# Designing a minibinder against Cohaesibacter HypA

A tyrosine at the end of a helix, next to an open β-strand edge, marks the site studied here on the hydrogenase maturation factor HypA from Cohaesibacter. The binder has 65 residues. All structures and outcomes are computed, with each effect on binding inferred from a predicted complex rather than measured.

Target: MHELSLCQSLIQLTERIANSYNASKVIGVTVEMGTAVAIEEDTFRFCFDAVANDTIADGSKLTIEWIRLKLQCQLCGNSYHPTSPVIPEPCPQCGSFDTKCLSGREFTVKHIEVEEKAKEIELH

Starting binder: VAAARDDGRRIIDFQGNPGAQYIFRLLLMFLMMVEEEEEGESEEEREERERILELFLDMIVSLLQ

The binder's second strand pairs with the target strand from K110 to V114, while its helices cover target L6, L13, R16 and F107. Each mutant is compared with the parent, the best design so far, and its edits are carried forward only where stated. Residues belong to the binder unless labelled as the target's.

## I12->L, L28->K, L64->F, Q65->L

Of the parent and this mutant, the better predicted binder is the parent. No reliable pose emerges. L28 lies against target L6 and F107, where a lysine's charge may be unwelcome, but the edits cannot be separated.

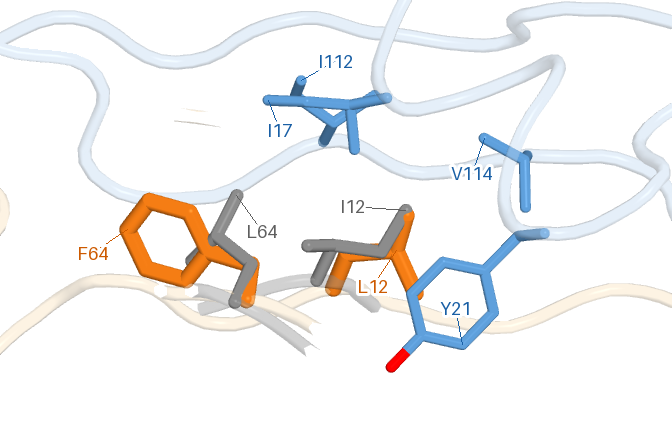
I12->L and L64->F with target I17, Y21, I112 and V114; close-ups show old side chains in gray, new ones in orange and the target in blue. Each close-up shows one of several predicted models, with close polar atoms joined by dashes; the text follows the consensus of the predictions, so the two can differ.

## R5->K, G8->T

For this binder, the pair is predicted to be binding-neutral. Neither residue at position 5 holds a lasting contact. Loop position 8 keeps its hydrogen bond to target E116, which needs only backbone atoms.

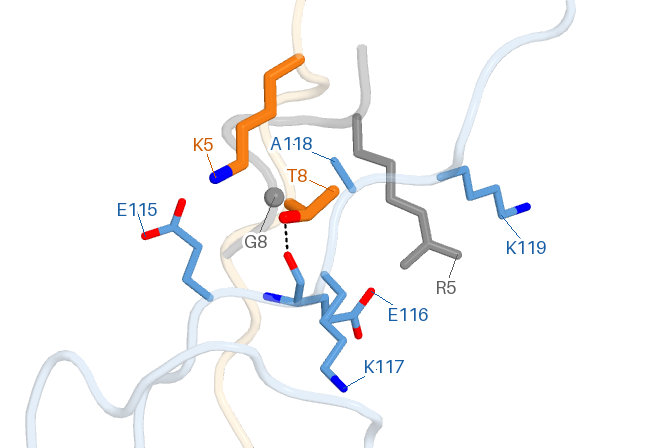
G8->T and R5->K near target E115 to K119.

## I11->V

The modelled edit appears to leave binding unaffected. Valine, also β-branched and suited to a strand, rests on target H111 and E113 as isoleucine does.

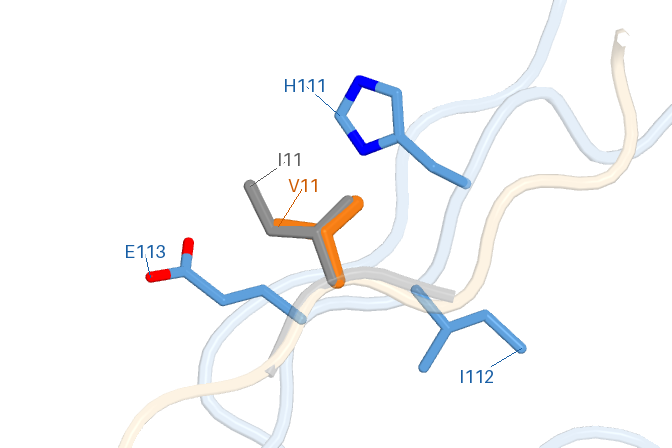
I11->V with target H111, I112 and E113.

## A2->S, I11->T, I12->L, L53->W

This is probably a neutral change in predicted binding. W53, on the second helix, reaches target S9 and hydrogen-bonds to target Q12, while T11 loses target E113 and L12 loses target I17 and V114. Gains and losses may cancel.

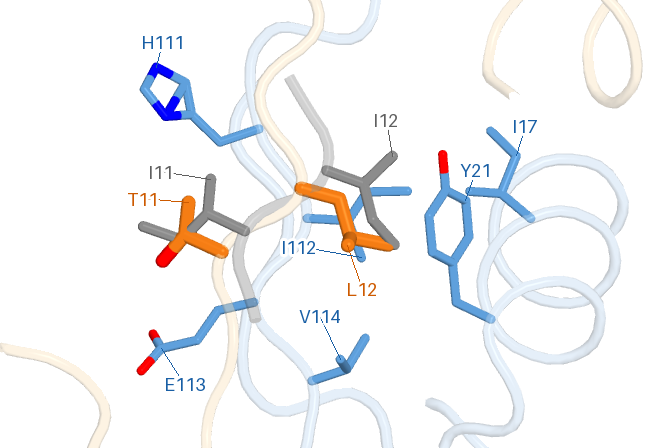
I12->L and I11->T with target I17, Y21 and H111 to V114.

## I12->V, F14->K, L28->I, I60->V

Under these edits, interaction with the target is predicted to be strongly disfavoured, and the pose becomes uncertain. F14, just beyond the strand, sits among target L13, I17, V109 and I112. A charge in that hydrophobic pocket is a plausible cause, alongside smaller side chains at 12 and 60.

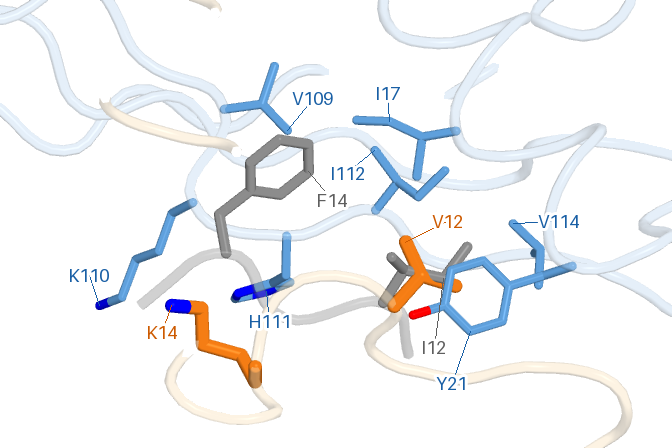
I12->V and F14->K with target I17, Y21, V109 to I112 and V114.

## G8->V, L57->G, I60->S, L64->M

The parent is the better predicted binder, and the mutant has no dependable pose. L57 and I60 cover target L13. Glycine and serine remove that nonpolar surface and may also weaken the binder's second helix.

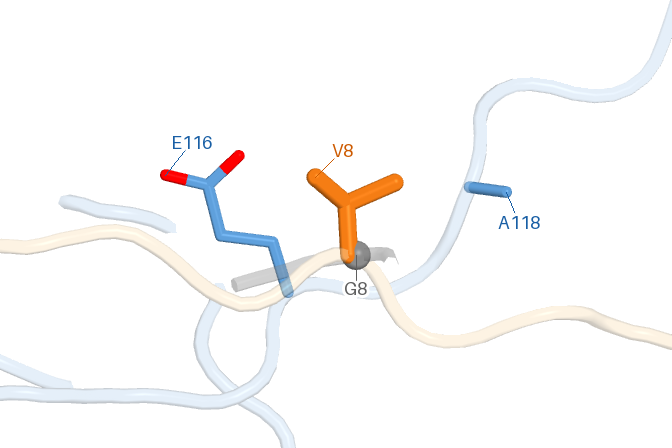
G8->V near target E116 and A118.

## R10->K, F14->R, E35->R, L64->I

Together these edits hinder predicted binding, leaving the placement unresolved. Position 14 again brings a charge to the hydrophobic pocket, and the glutamate that bonds to target S5 is replaced, but no single cause is isolated.

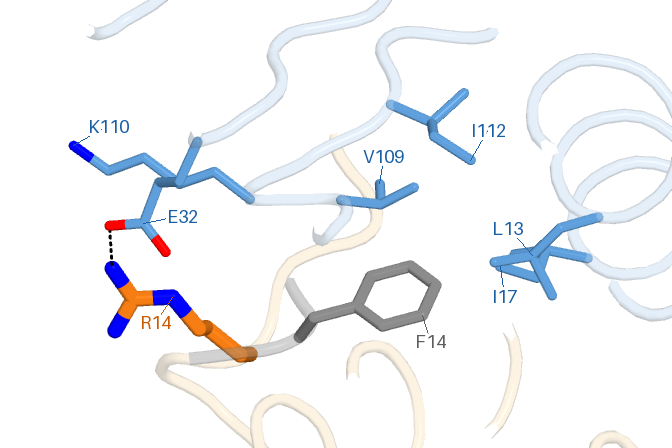
F14->R with target L13, I17, V109, K110 and I112.

## V1->N, I11->V, G16->K, L28->M

This combination appears to enhance modelled binding and becomes the parent. M28 keeps the first helix against target L6 and F107, while R25 newly meets target T108 and L31 meets target L6. Flexible methionine may seat the helix better. I11->V is neutral alone, but N1 and K16 could contribute despite lacking steady contacts.

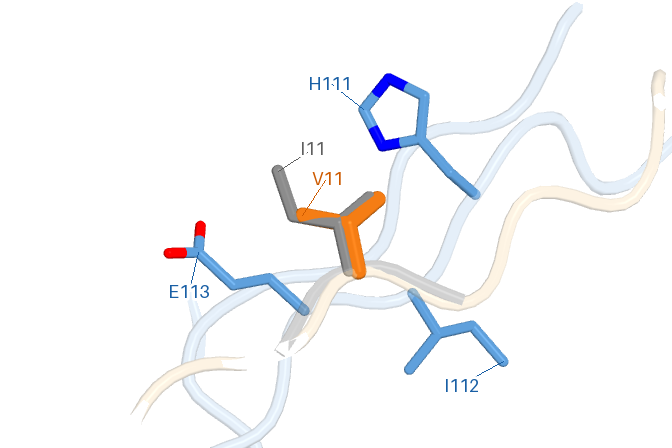
I11->V with target H111, I112 and E113.

## A3->S, D13->E, F14->Y, Q65->N

By prediction, this is probably a worse binder. Y14 stays in the pocket but loses side-chain packing on target K110 and I112, perhaps because its hydroxyl fits poorly. N65 also gives up the hydrogen bond to target S20.

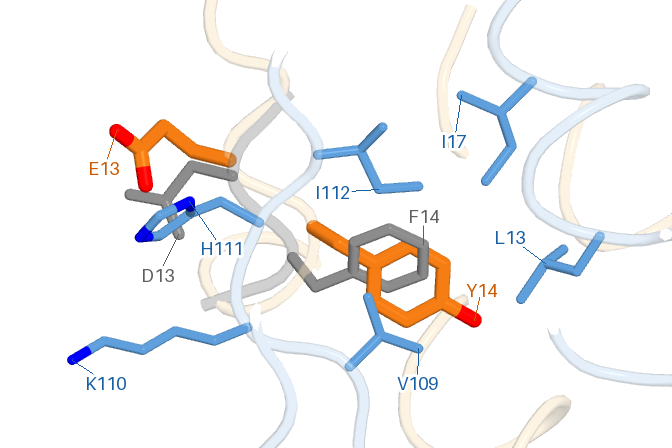
F14->Y and D13->E with target L13, I17 and V109 to I112.

## R10->L, F24->L

Under this pair, interaction is predicted to be strongly favoured, and both edits are carried forward. L10 forfeits a salt bridge to target E116 but keeps the strand pairing and adds packing on target V114 beside target Y21. The smaller L24 retains target L13 and V109, while M28 gains target T108 and M32 gains target F107. Better nonpolar fit is a likely reason, though the credit cannot be divided.

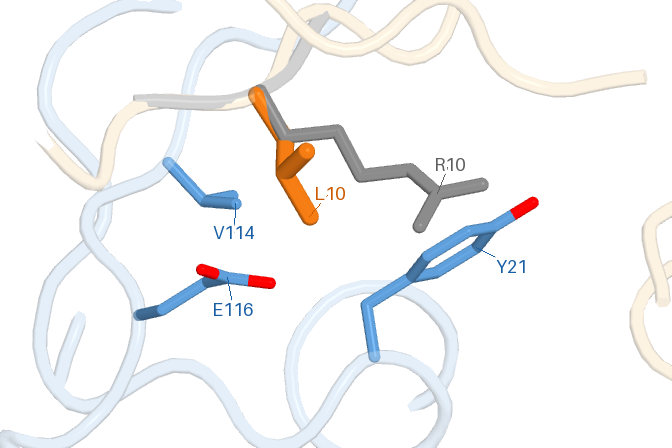
R10->L with target Y21, V114 and E116.

## E35->N, L53->I

Of the two designs, the parent is by far the better predicted binder. N35 bonds to target S9 and Q12 instead of target S5, I53 leaves target Q12, and F14 loses packing on target V109 and K110. The new hydrogen bonds seem to accompany a poorer seating of the whole binder.

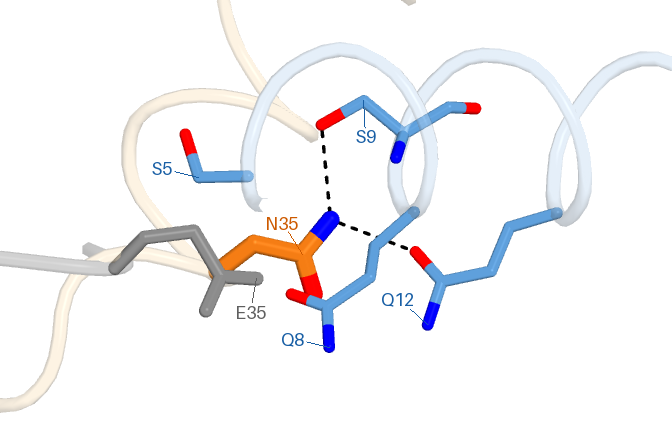
E35->N with target S5, Q8, S9 and Q12, the old binder laid onto the new pose.

## E35->A

For this binder, alanine helps predicted binding and joins the parent. The bond to target S5 goes, packing on target L6 remains, and the backbone of A35 bonds to target H2. A small, helix-favouring residue may let this end of the first helix settle against the target.

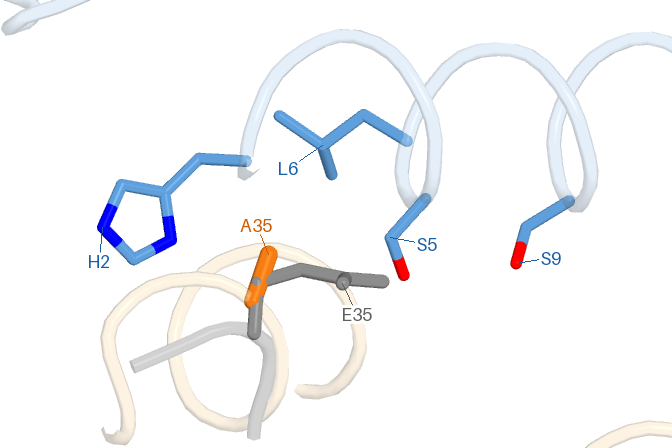
E35->A with target H2, S5, L6 and S9.

## R9->A, D13->N, F14->W, E37->Q

These edits appear to impair modelled binding severely. A9 loses the salt bridge to target E113 and most contact with target I27. W14 occupies the pocket but no longer makes the backbone-to-backbone bond with target K110, suggesting that its bulk disturbs the pairing.

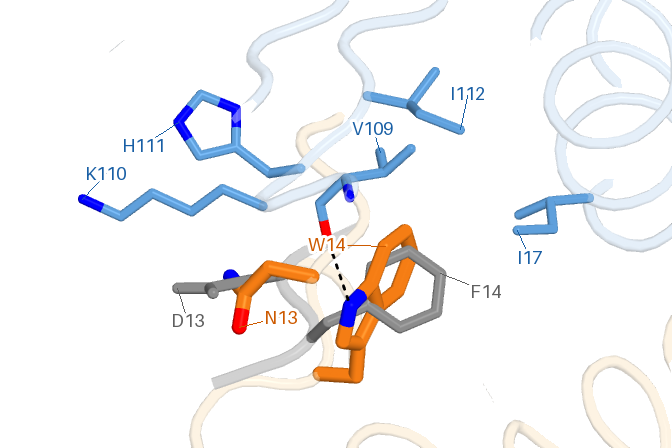
F14->W and D13->N with target I17 and V109 to I112.

## R9->E, Q15->L, V61->L, L64->Q

This mutant is probably a much worse binder in the model. E9 replaces the salt bridge to target E113 with a like charge near target E115, and Q64 only grazes target Y21, which leucine both covers and bonds to through its backbone. Either loss could matter.

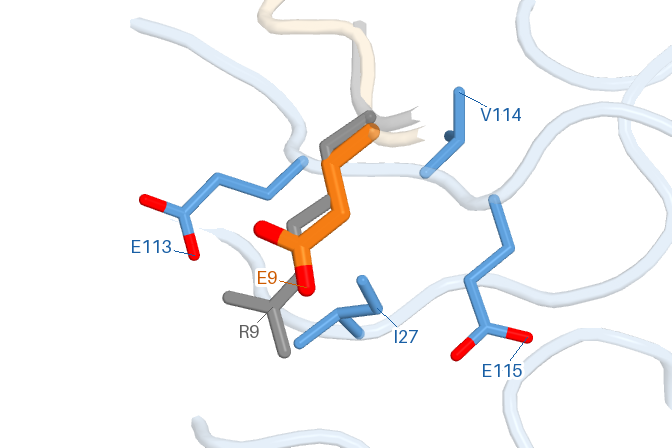
R9->E with target I27, E113, V114 and E115.

## L31->I, M32->K

With these edits, interaction is expected to be disfavoured. I31 still meets target S9, but K32 leaves target F107 for target V37 and the backbone of target R105. That new hydrogen bond may not repay the lost packing on an aromatic ring.

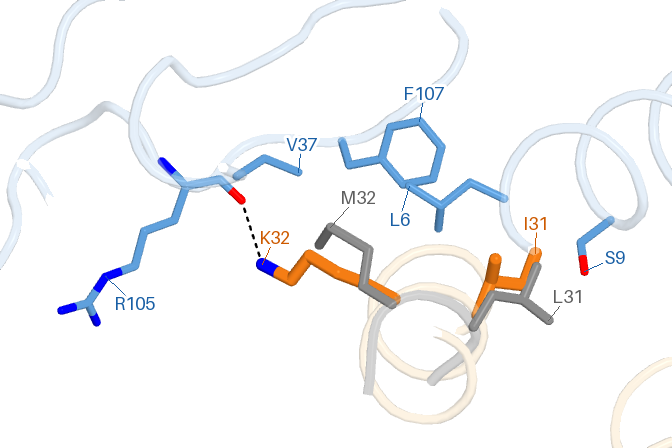
M32->K and L31->I with target L6, S9, V37, R105 and F107.

## A3->G, L31->K

Between parent and mutant, predicted binding strongly favours the parent. K31 adds a hydrogen bond to target S9, but presumably pays for holding a charge between helices. G3 loses target Y21 and may loosen the first strand.

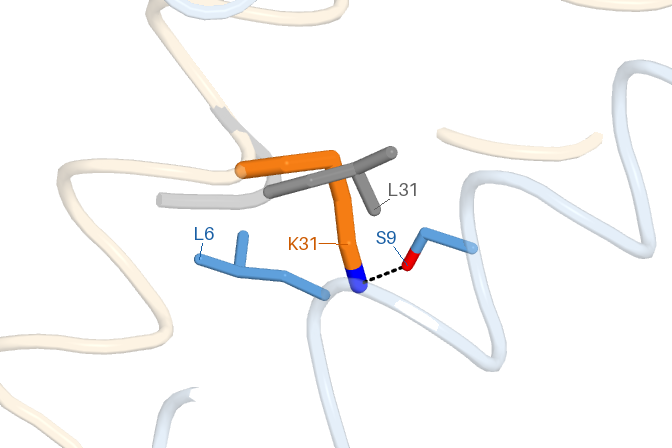
L31->K with target L6 and S9.

## A2->Q, A3->L, R25->Y, E54->K

These edits greatly hinder predicted binding. K54 brings positive charge close to target R16, which may repel it. Y25 only brushes target T108, where arginine packs, and L3 leaves target Y21.

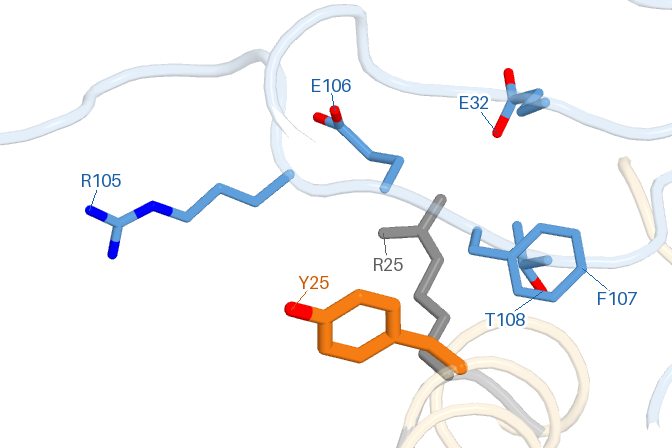
R25->Y with target E32 and R105 to T108.

## F56->L

This edit appears to impair modelled binding, although neither side chain steadily touches the target. Direct contacts do not explain the result. The loss of the A35 bond to target H2 may reflect altered packing within the binder.

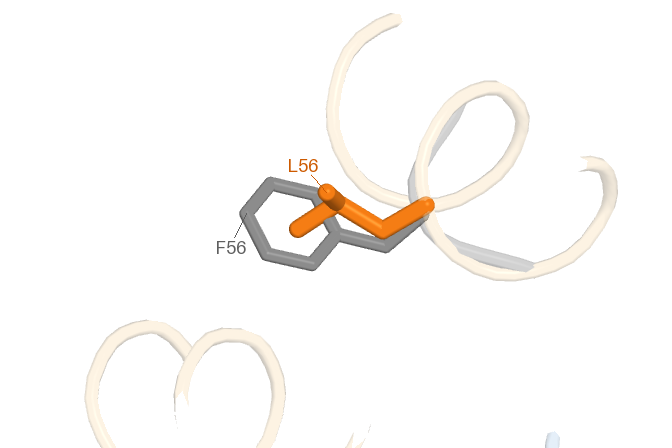
F56->L, with no target residue close enough to be drawn.

## A3->V

This is probably a neutral change in predicted binding. V3 leaves target Y21 and R5 stops packing on target E116, so those contacts seem dispensable.

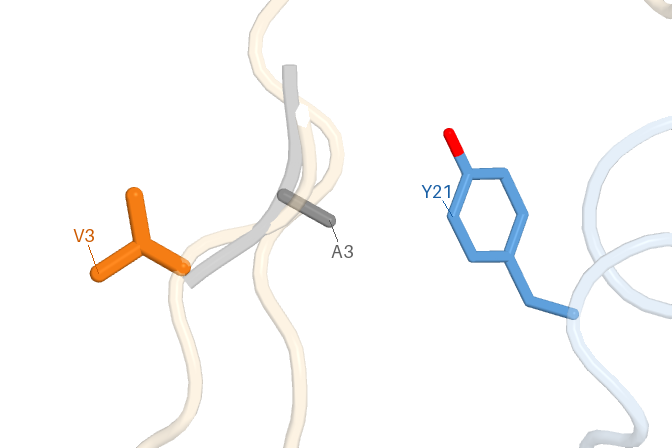
A3->V with target Y21.

## What the target asks of a binder

The best design carries V1->N, R10->L, I11->V, G16->K, F24->L, L28->M and E35->A. Its interface is confidently modelled, and it is predicted to bind far better than the start.

Final binder: NAAARDDGRLVIDFQKNPGAQYILRLLMMFLMMVAEEEEGESEEEREERERILELFLDMIVSLLQ

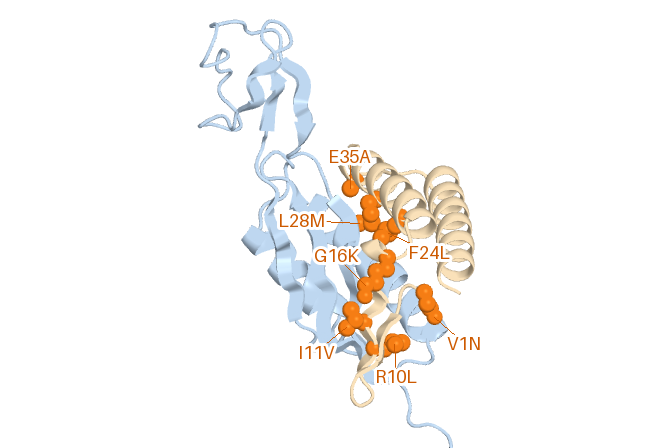
The final complex, with the target in pale blue, the binder in pale orange and side chains that differ from the start as orange spheres.

The predictions favour a strand paired with the target's edge through the backbones of L10, I12 and F14, with nonpolar side chains facing target I17, Y21, V109 and V114. Position 11 accepts isoleucine or valine. Every mutant replacing F14 fares worse, though each carries other edits too.

On the first helix, the favoured designs place leucine at 24 and 31 and methionine at 28 and 32, covering target S9, L13, F107 and V109, with alanine at 35 beside target L6. On the second, they keep L57, I60, V61 and L64 along the target helix and F56 behind the interface. Charge suits the rim, where R9 pairs with target E113 and D58 with target R16.

The predictions argue against charges in the hydrophobic patches, like charges near target R16 or E115, and trading nonpolar packing for an extra hydrogen bond. These cautions rest on combined edits, whereas the benefit of A35 and the value of F56 are each shown by a single edit.